# Mutations in a nanobody designed against a RyR domain-containing protein

The target was a RyR domain-containing protein from *Lysinibacillus*.

Target sequence: MNIELIAKICNNVTYEYCRSQCDFSEIIWDLVPDWQKETVINLVNFTLKNERTPEEMHEYWMAQMLEGGWVYGHIKDADLKTHPCIKQYEELQEYQRTKYKLIKAVVNSLF

Starting nanobody, numbered sequentially along the chain: QVQLVESGGGLVQPGRSLRLSCAASGYTVSDYYFAWYRQAPGKQRELVASIFPSGLTYYADSVKGRFTISRDNGKNTVYLQMNSLKPEDTAVYYCNVPLLGYWGQGTQVTVSS

A model of the two together, with the target as the first chain:
Amino acid sequence: MNIELIAKICNNVTYEYCRSQCDFSEIIWDLVPDWQKETVINLVNFTLKNERTPEEMHEYWMAQMLEGGWVYGHIKDADLKTHPCIKQYEELQEYQRTKYKLIKAVVNSLF
Amino acid sequence: QVQLVESGGGLVQPGRSLRLSCAASGYTVSDYYFAWYRQAPGKQRELVASIFPSGLTYYADSVKGRFTISRDNGKNTVYLQMNSLKPEDTAVYYCNVPLLGYWGQGTQVTVSS
């Protein structure tokens, strides 16, 4: 059982889902920067260790981003450290909330 | 109008405890992410602890096990209980609502023998 493999699956599932919603800002795992891979791995571990709600998963991801100096911005931009999902869970668009449900389903299915 | 007022800082000896308070006005503390940050002289401001609407808490590794963030919704106040204080904890401590960009004025914590 490999957490990195689970994280890759989660990343690439959400990548394809986001594209289906006309959101092309996600990157396939093999091209994802190491810091972003670490963020996904940490989220998978967070989800595995306890039963977590999608809201808690979003809050945990957001905590990591805020610790790294990221702020809200309409466009995801690694140079400016802006991200459109740095906002309250209830303010996310439905497809953005659905990403966490997909991650949870993958994690729960593989463990 | 949103205001955050920190209190509870001071000079203490190593090993002692302090409790910081952040009283919020202008909206409800349970509705948003709240965080404590600190900044030591000549250093960048760093995250210490945060509490989310769900009740989830998050701690920097340097304070995990020693510091506890909490909130009292009835008093609209967020707390930072700081136990086993070390000289390395000396800094100005700020409460902050990162998603809305609101900061308090800061409260000085000095840990010195």

All structures and effects on binding described here were computed, and none was tested experimentally.

## Trial 1: Tyr33Phe

Tyr33, in CDR1 of the nanobody, rested against Leu66 on a target helix. Replacing it with phenylalanine removed only the ring hydroxyl.

The variant outperformed the starting design in silico and became the reference, the design on which further mutations were made and against which they were compared. Phe33 kept the contact with Leu66 and also reached the target's Met62. These nonpolar side chains probably suited a plain aromatic ring better than one with a hydroxyl, which is costly to bury without a hydrogen-bond partner.

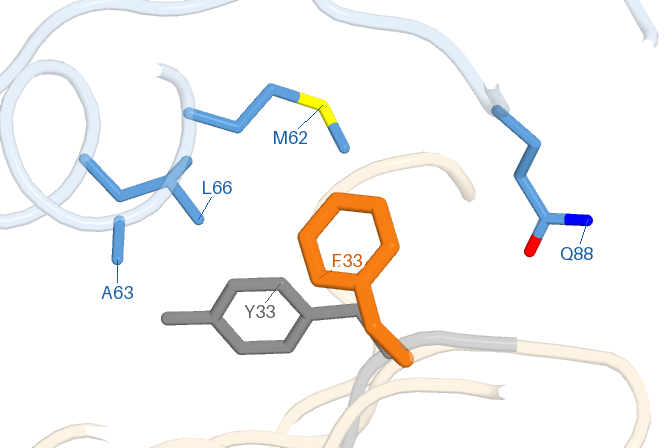
Tyr33Phe near target Met62, Ala63, Leu66 and Gln88, with the old side chain in gray, the new one in orange and target residues in blue. Here and below, any dashes link polar atoms that lie close in one sampled model; the description keeps to bonds found in a majority of the models.

## Trial 2: Phe52Leu and Leu99Glu

Phe52, in CDR2, lay along the target's helical residues Glu59, Met62 and Ala63. Leu99, in CDR3, met a target loop at Ile86, Lys87 and Gln88.

The double mutant came out far behind in the prediction and was discarded. Its position on the target was too uncertain for new contacts to be assigned. Glutamate may have been unwelcome on this largely acidic surface, despite the nearby Lys87, but its effect could not be separated from that of Phe52Leu.

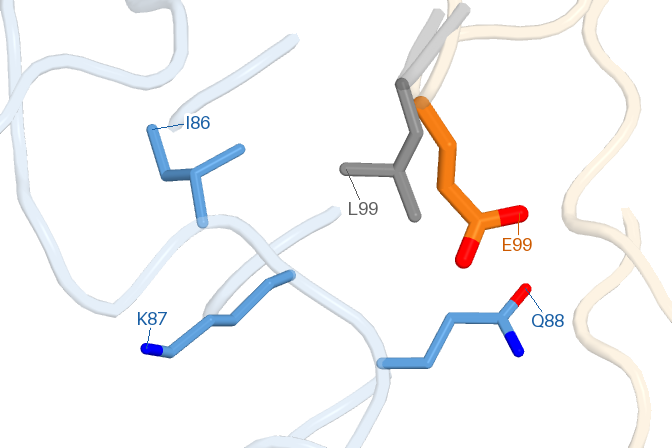
Leu99Glu, overlaid on the reference pose, with target Ile86, Lys87 and Gln88.

## Trial 3: Pro53Thr and Leu99Tyr

Pro53, in CDR2, only grazed the target's Glu55, Glu59 and Gln88. Leu99 still sat against the target loop from Ile86 to Gln88.

Computed binding went up, and both mutations were carried into a new reference. Thr53 hydrogen-bonded to Glu55 and Glu59, with a backbone hydrogen bond and close packing at Glu59 as well. Tyr99 kept the loop contacts and extended to the target's Met62. The nanobody's Phe33 gained contact with Glu59 and Ala63, while its Ser54 lost its hydrogen bonds to Glu59. Unlike proline, threonine can donate hydrogen bonds to carboxylates, and tyrosine covers more surface than leucine, so either mutation could have contributed.

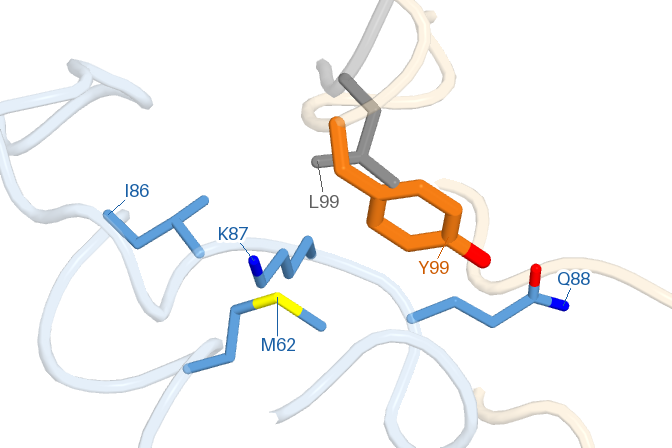
Leu99Tyr with target Met62, Ile86, Lys87 and Gln88.

## Trial 4: Phe33Pro

In the reference, the ring of Phe33 lay across the target's Glu59, Met62, Ala63 and Leu66. Proline offered a much smaller side chain and a constrained backbone.

This mutation was predicted to be very harmful and was not kept. Pro33 lost those helix contacts and touched the target's Gln88 instead, and the nanobody's Thr53 loosened its hold on Glu59. Proline was probably too short to cover the nonpolar patch, and it may also have distorted the local backbone.

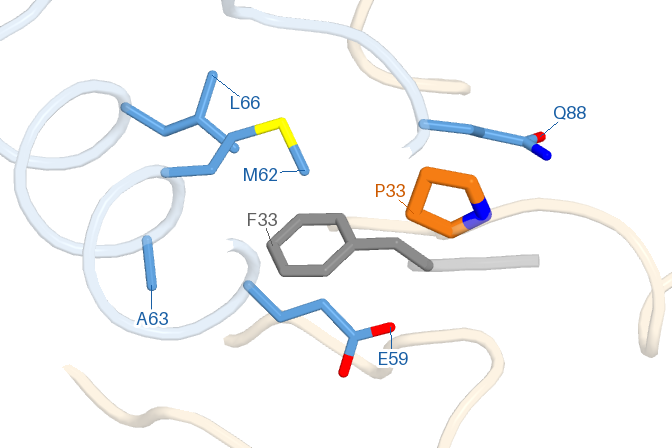
Phe33Pro with target Glu59, Met62, Ala63, Leu66 and Gln88.

## Trial 5: Ser54Asp and Leu56Arg

Both positions belonged to CDR2. Ser54 touched and hydrogen-bonded to the target's Glu56, while Leu56 leaned on the target's Phe46 and Glu56.

The pair underperformed by a wide margin in silico, leaving the reference unchanged. Arg56 formed a salt bridge with Glu56, but it lost the Phe46 contact and came close to the target's Arg52. Asp54 sat near the carboxylates of Glu56 and Glu59. Each new charge thus had a like charge beside it, and the repulsion plausibly outweighed the salt bridge, although neither mutation was tested alone.

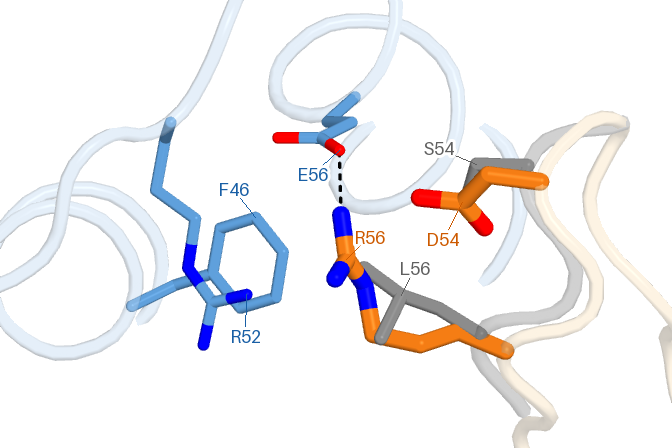
Leu56Arg and Ser54Asp with target Phe46, Arg52 and Glu56.

## Trial 6: Phe33Tyr

This mutation restored the original hydroxyl to Phe33, whose ring contacted the target's Glu59, Met62, Ala63 and Leu66. Thr53 and Tyr99 were now present in the nanobody.

The variant was predicted to bind far worse, so phenylalanine stayed. Tyr33 retained Met62 and Leu66 but exchanged Glu59 and Ala63 for the target's Lys87 and Gln88, and several CDR2 contacts rearranged. The result agreed with trial 1 and suggested that the hydroxyl was poorly accommodated, though the contacts did not explain why the penalty was so large.

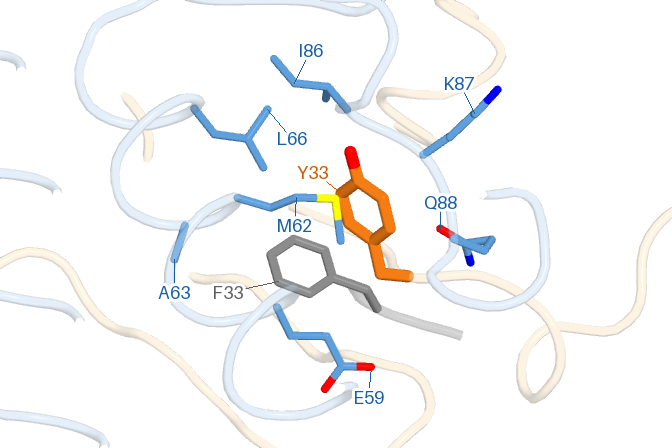
Phe33Tyr with target Glu59, Met62, Ala63, Leu66, Ile86, Lys87 and Gln88.

## Trial 7: Phe33Tyr and Leu56Phe

Here the hydroxyl was added to Phe33, on the target helix from Glu59 to Leu66, together with a larger side chain in place of Leu56, which touched the target's Phe46 and Glu56.

Computed binding fell sharply, and neither mutation was retained. No reliable arrangement of the complex emerged. Because Phe33Tyr alone had already caused a large drop, the trial said little about phenylalanine at nanobody position 56.

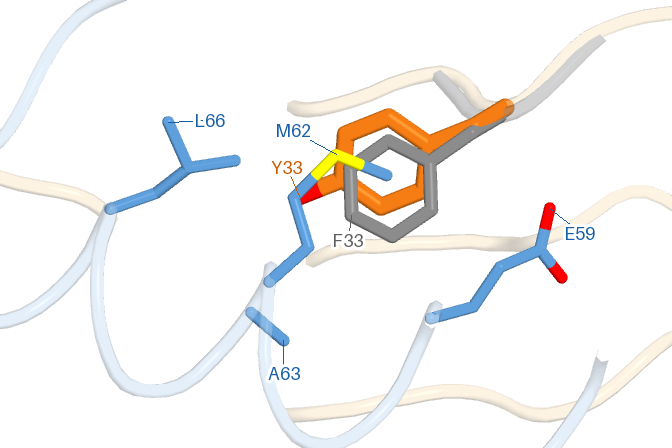
Phe33Tyr, overlaid on the reference pose, with target Glu59, Met62, Ala63 and Leu66.

## Trial 8: Ser50Val and Thr53Ile

Ser50, in CDR2, made only marginal contact with the target's Ala63. Thr53 supplied hydrogen bonds to the target's Glu55 and Glu59.

The variant came out about level in the prediction, and the reference was kept. Val50 reached the target's Leu66, while Ile53 gave up the hydrogen bonds and settled against Gln88. The nanobody's Phe33 shifted toward Lys87 and Gln88. New packing may have compensated for the lost polar contacts, with isoleucine preserving the branched shape of threonine.

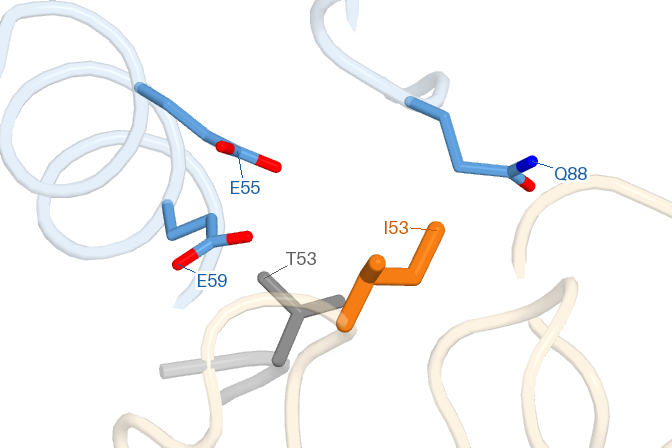
Thr53Ile with target Glu55, Glu59 and Gln88.

## Trial 9: Phe52Arg

Phe52 lay against the target's Glu59, Tyr60 and Ala63. Arginine introduced a long, positively charged side chain in place of the ring.

The mutant was predicted to bind much worse and was dropped. It could not be placed on the target with confidence, so the cause remained uncertain. Although glutamates were nearby, a bulky charged group may have been difficult to bury against this partly nonpolar stretch of helix.

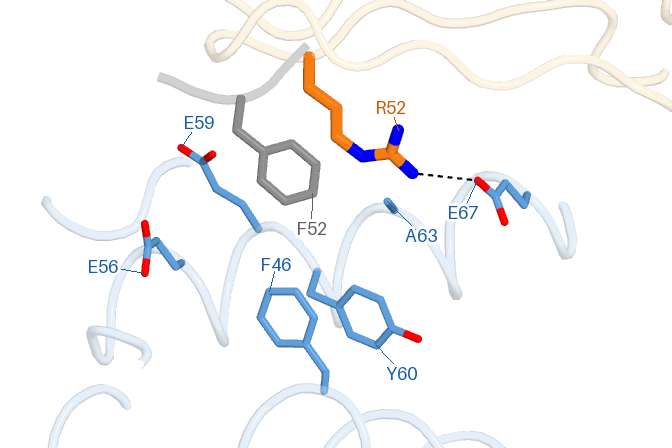
Phe52Arg with target Phe46, Glu56, Glu59, Tyr60, Ala63 and Glu67.

## Trial 10: Thr53Ser

Thr53 hydrogen-bonded to the target's Glu55 and Glu59 and fitted closely against the latter. Serine retained the hydroxyl but lacked the methyl group.

The serine variant underperformed in silico, and threonine remained. Ser53 merely brushed Glu55, Glu59 and Gln88, and the nanobody's Phe33 moved from Glu59 and Ala63 toward the target loop. A hydroxyl alone was apparently insufficient. Since isoleucine had been tolerated alongside Ser50Val, branching next to the backbone may have helped to fill the site and orient the side chain.

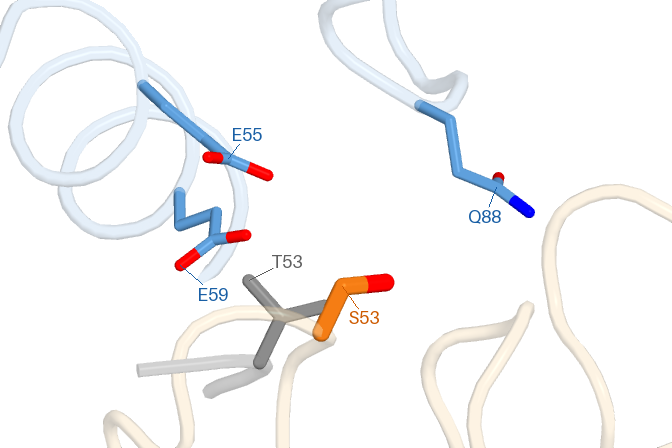
Thr53Ser with target Glu55, Glu59 and Gln88.

## Trial 11: Tyr32Arg

Tyr32, in CDR1, stood at the edge of the interface, in faint contact with the target's Gln88.

Arginine was predicted to be harmless but offered no clear gain, and it was not adopted. Arg32 approached the target's Gln88 and Glu90 only loosely and formed no salt bridge. Gln88 exchanged its hydrogen bond to the nanobody's Asp31 backbone for bonds to Tyr27 and the Phe33 backbone. The side chain at position 32 was probably too peripheral to matter much.

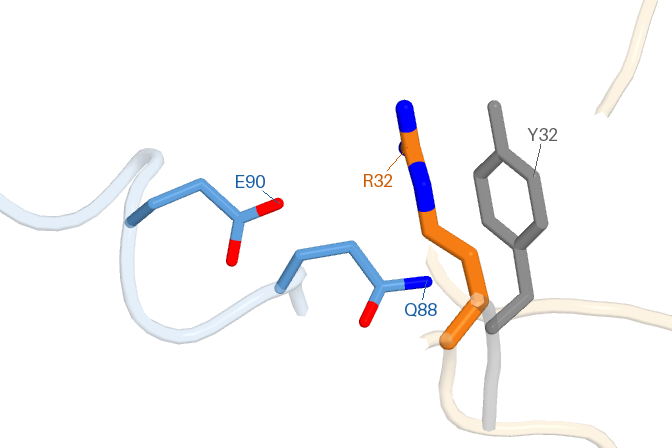
Tyr32Arg with target Gln88 and Glu90.

## Trial 12: Ser54Asn and Tyr99Phe

Ser54 hydrogen-bonded to the target's Glu56. Tyr99 spanned the target's Met62, Ile86, Lys87 and Gln88.

Computed binding was essentially unchanged, so the reference stood. Asn54 maintained the hydrogen bond to Glu56, as a neutral donor could. Phe99 kept Lys87 but turned toward the target's Tyr72 and Glu91, while the nanobody's Pro98 left Leu66 and took over Met62 and Ile86. These exchanges appeared to balance out.

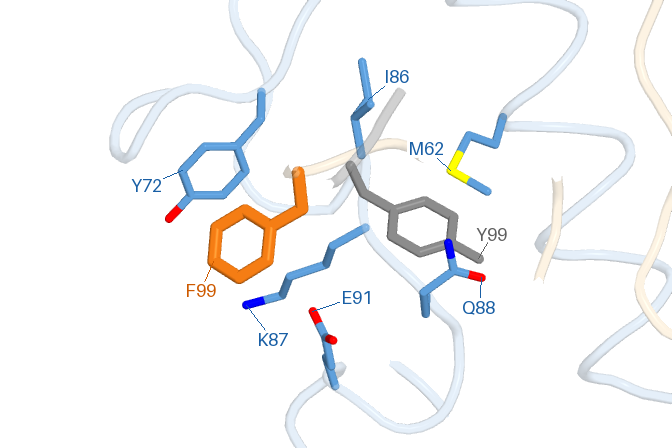
Tyr99Phe with target Met62, Tyr72, Ile86, Lys87, Gln88 and Glu91.

## Trial 13: Tyr99Arg

Tyr99, still in contact with the target's Met62 and the loop from Ile86 to Gln88, was replaced by a flexible, positively charged residue.

The variant came out ahead in the prediction and became the reference. Arg99 ran alongside the target's Tyr72, Lys87 and Glu91 and formed a salt bridge with Glu91. Phe99 had reached the same residues in trial 12 without a net gain, which pointed to the charge pairing as the likely benefit. That reading was also compatible with the large drop for the Glu99 double mutant.

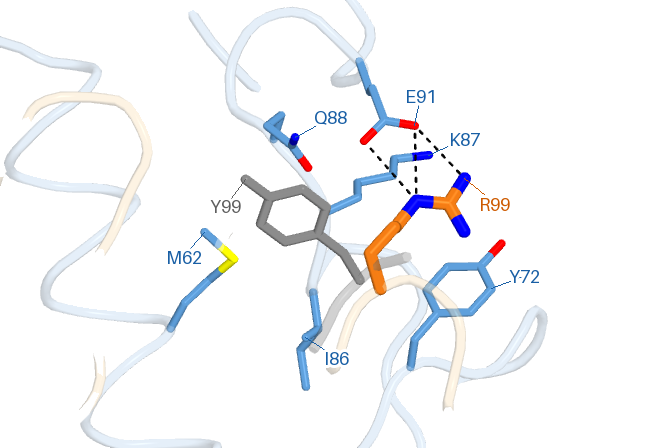
Tyr99Arg with target Met62, Tyr72, Ile86, Lys87, Gln88 and Glu91.

## Trial 14: Phe52Gly

In the Arg99 reference, Phe52 covered the target's Glu59, Met62 and Ala63. Glycine removed the side chain entirely.

The mutant performed about as well as the reference in silico and was not carried forward. Gly52 retained only a trace of contact with Glu59, and the contacts did not explain why losing the ring cost so little. The earlier result with arginine may therefore have reflected what was introduced more than what was removed, although the references differed.

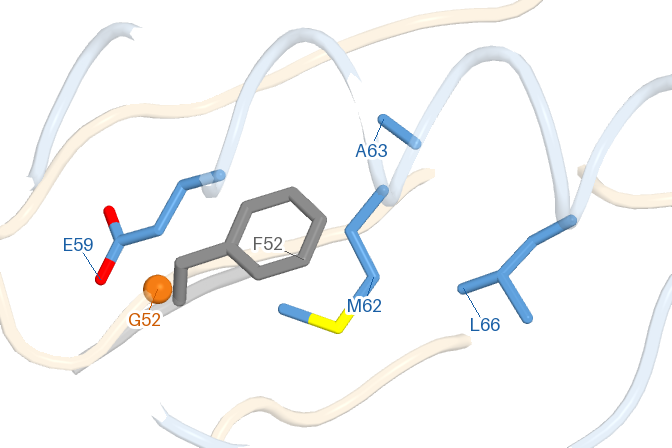
Phe52Gly with target Glu59, Met62, Ala63 and Leu66.

## Trial 15: Phe33Val

Phe33 now bridged the target's helical Met62 and its loop residues Ile86, Lys87 and Gln88. Valine was likewise nonpolar but considerably shorter.

Computed binding went down steeply, and Phe33 was retained. Val33 scarcely reached Met62 and Gln88. Taken with the proline and tyrosine results, this suggested that the site needed both the reach of a ring and a nonpolar tip.

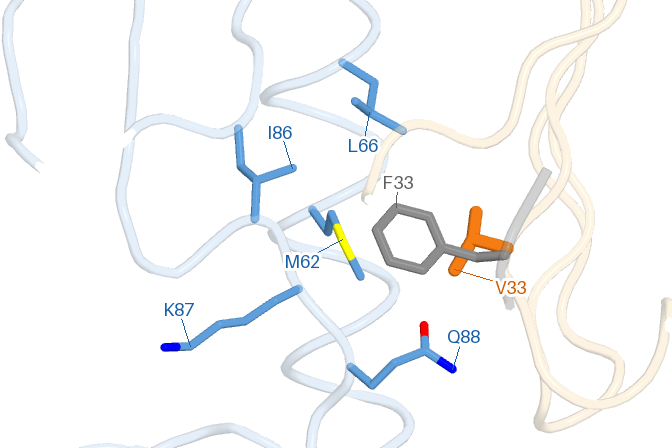
Phe33Val with target Met62, Leu66, Ile86, Lys87 and Gln88.

## Trial 16: Ser50Val

Ser50, which only skimmed the target's Ala63, was changed to valine without an accompanying mutation.

The substitution was predicted to be neutral, and the reference was left as it was. Val50 again contacted the target's Leu66, while the nanobody's Thr53 lost its hydrogen bond to Glu55. The small gain in nonpolar contact may have been offset by that loss.

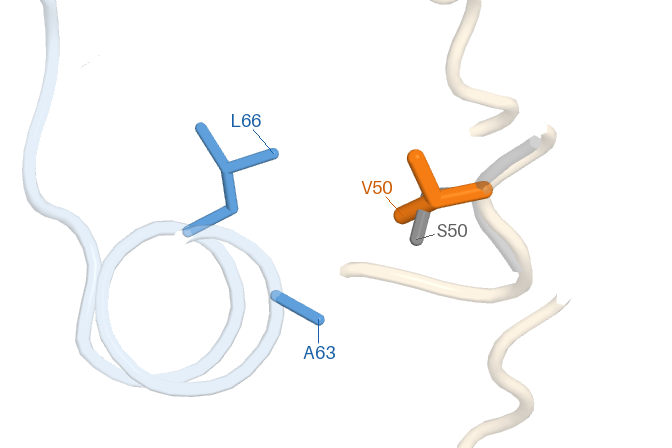
Ser50Val with target Ala63 and Leu66.

## Final design

The best design was the reference from trial 13, which differed from the start by Tyr33Phe, Pro53Thr and Leu99Arg. It was predicted to bind far better than the starting nanobody, and its interface was modeled with confidence.

Final sequence: QVQLVESGGGLVQPGRSLRLSCAASGYTVSDYFFAWYRQAPGKQRELVASIFTSGLTYYADSVKGRFTISRDNGKNTVYLQMNSLKPEDTAVYYCNVPRLGYWGQGTQVTVSS

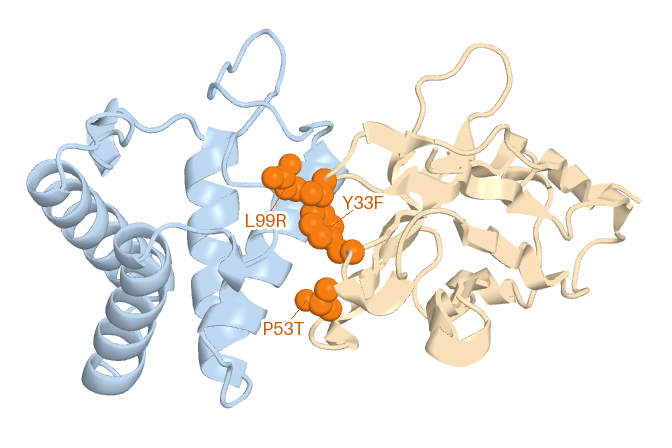
The final complex, with the target in pale blue, the nanobody in pale orange and side chains that differ from the start as orange spheres.

## What the predictions favored at this target

The clearest preference was for phenylalanine at nanobody position 33, between the target's Met62 and the loop from Ile86 to Gln88. The predictions also favored arginine at 99, paired with the target's Glu91, and threonine over serine at 53, facing Glu55 and Glu59. Neutral hydrogen-bond donors, serine or asparagine, suited position 54 beside the target's glutamates.

The nanobody's Leu56 and Tyr58 provided further nonpolar contact around the target's Phe46, Tyr60 and Ala63, with Tyr58 also hydrogen-bonding to Glu67. Framework Leu47 and CDR3 Pro98 met the target's Leu66, and the Asp31 backbone bonded to Gln88. None of these nanobody residues was varied alone. Positions 32 and 50 tolerated the substitutions tried, and position 52 tolerated glycine.

The predictions argued against tyrosine or short side chains at nanobody position 33, arginine at 52, and the combination of aspartate at 54 with arginine at 56. Positive charge was not generally rewarded on this acidic surface, and it was favored only at position 99, where it could reach Glu91.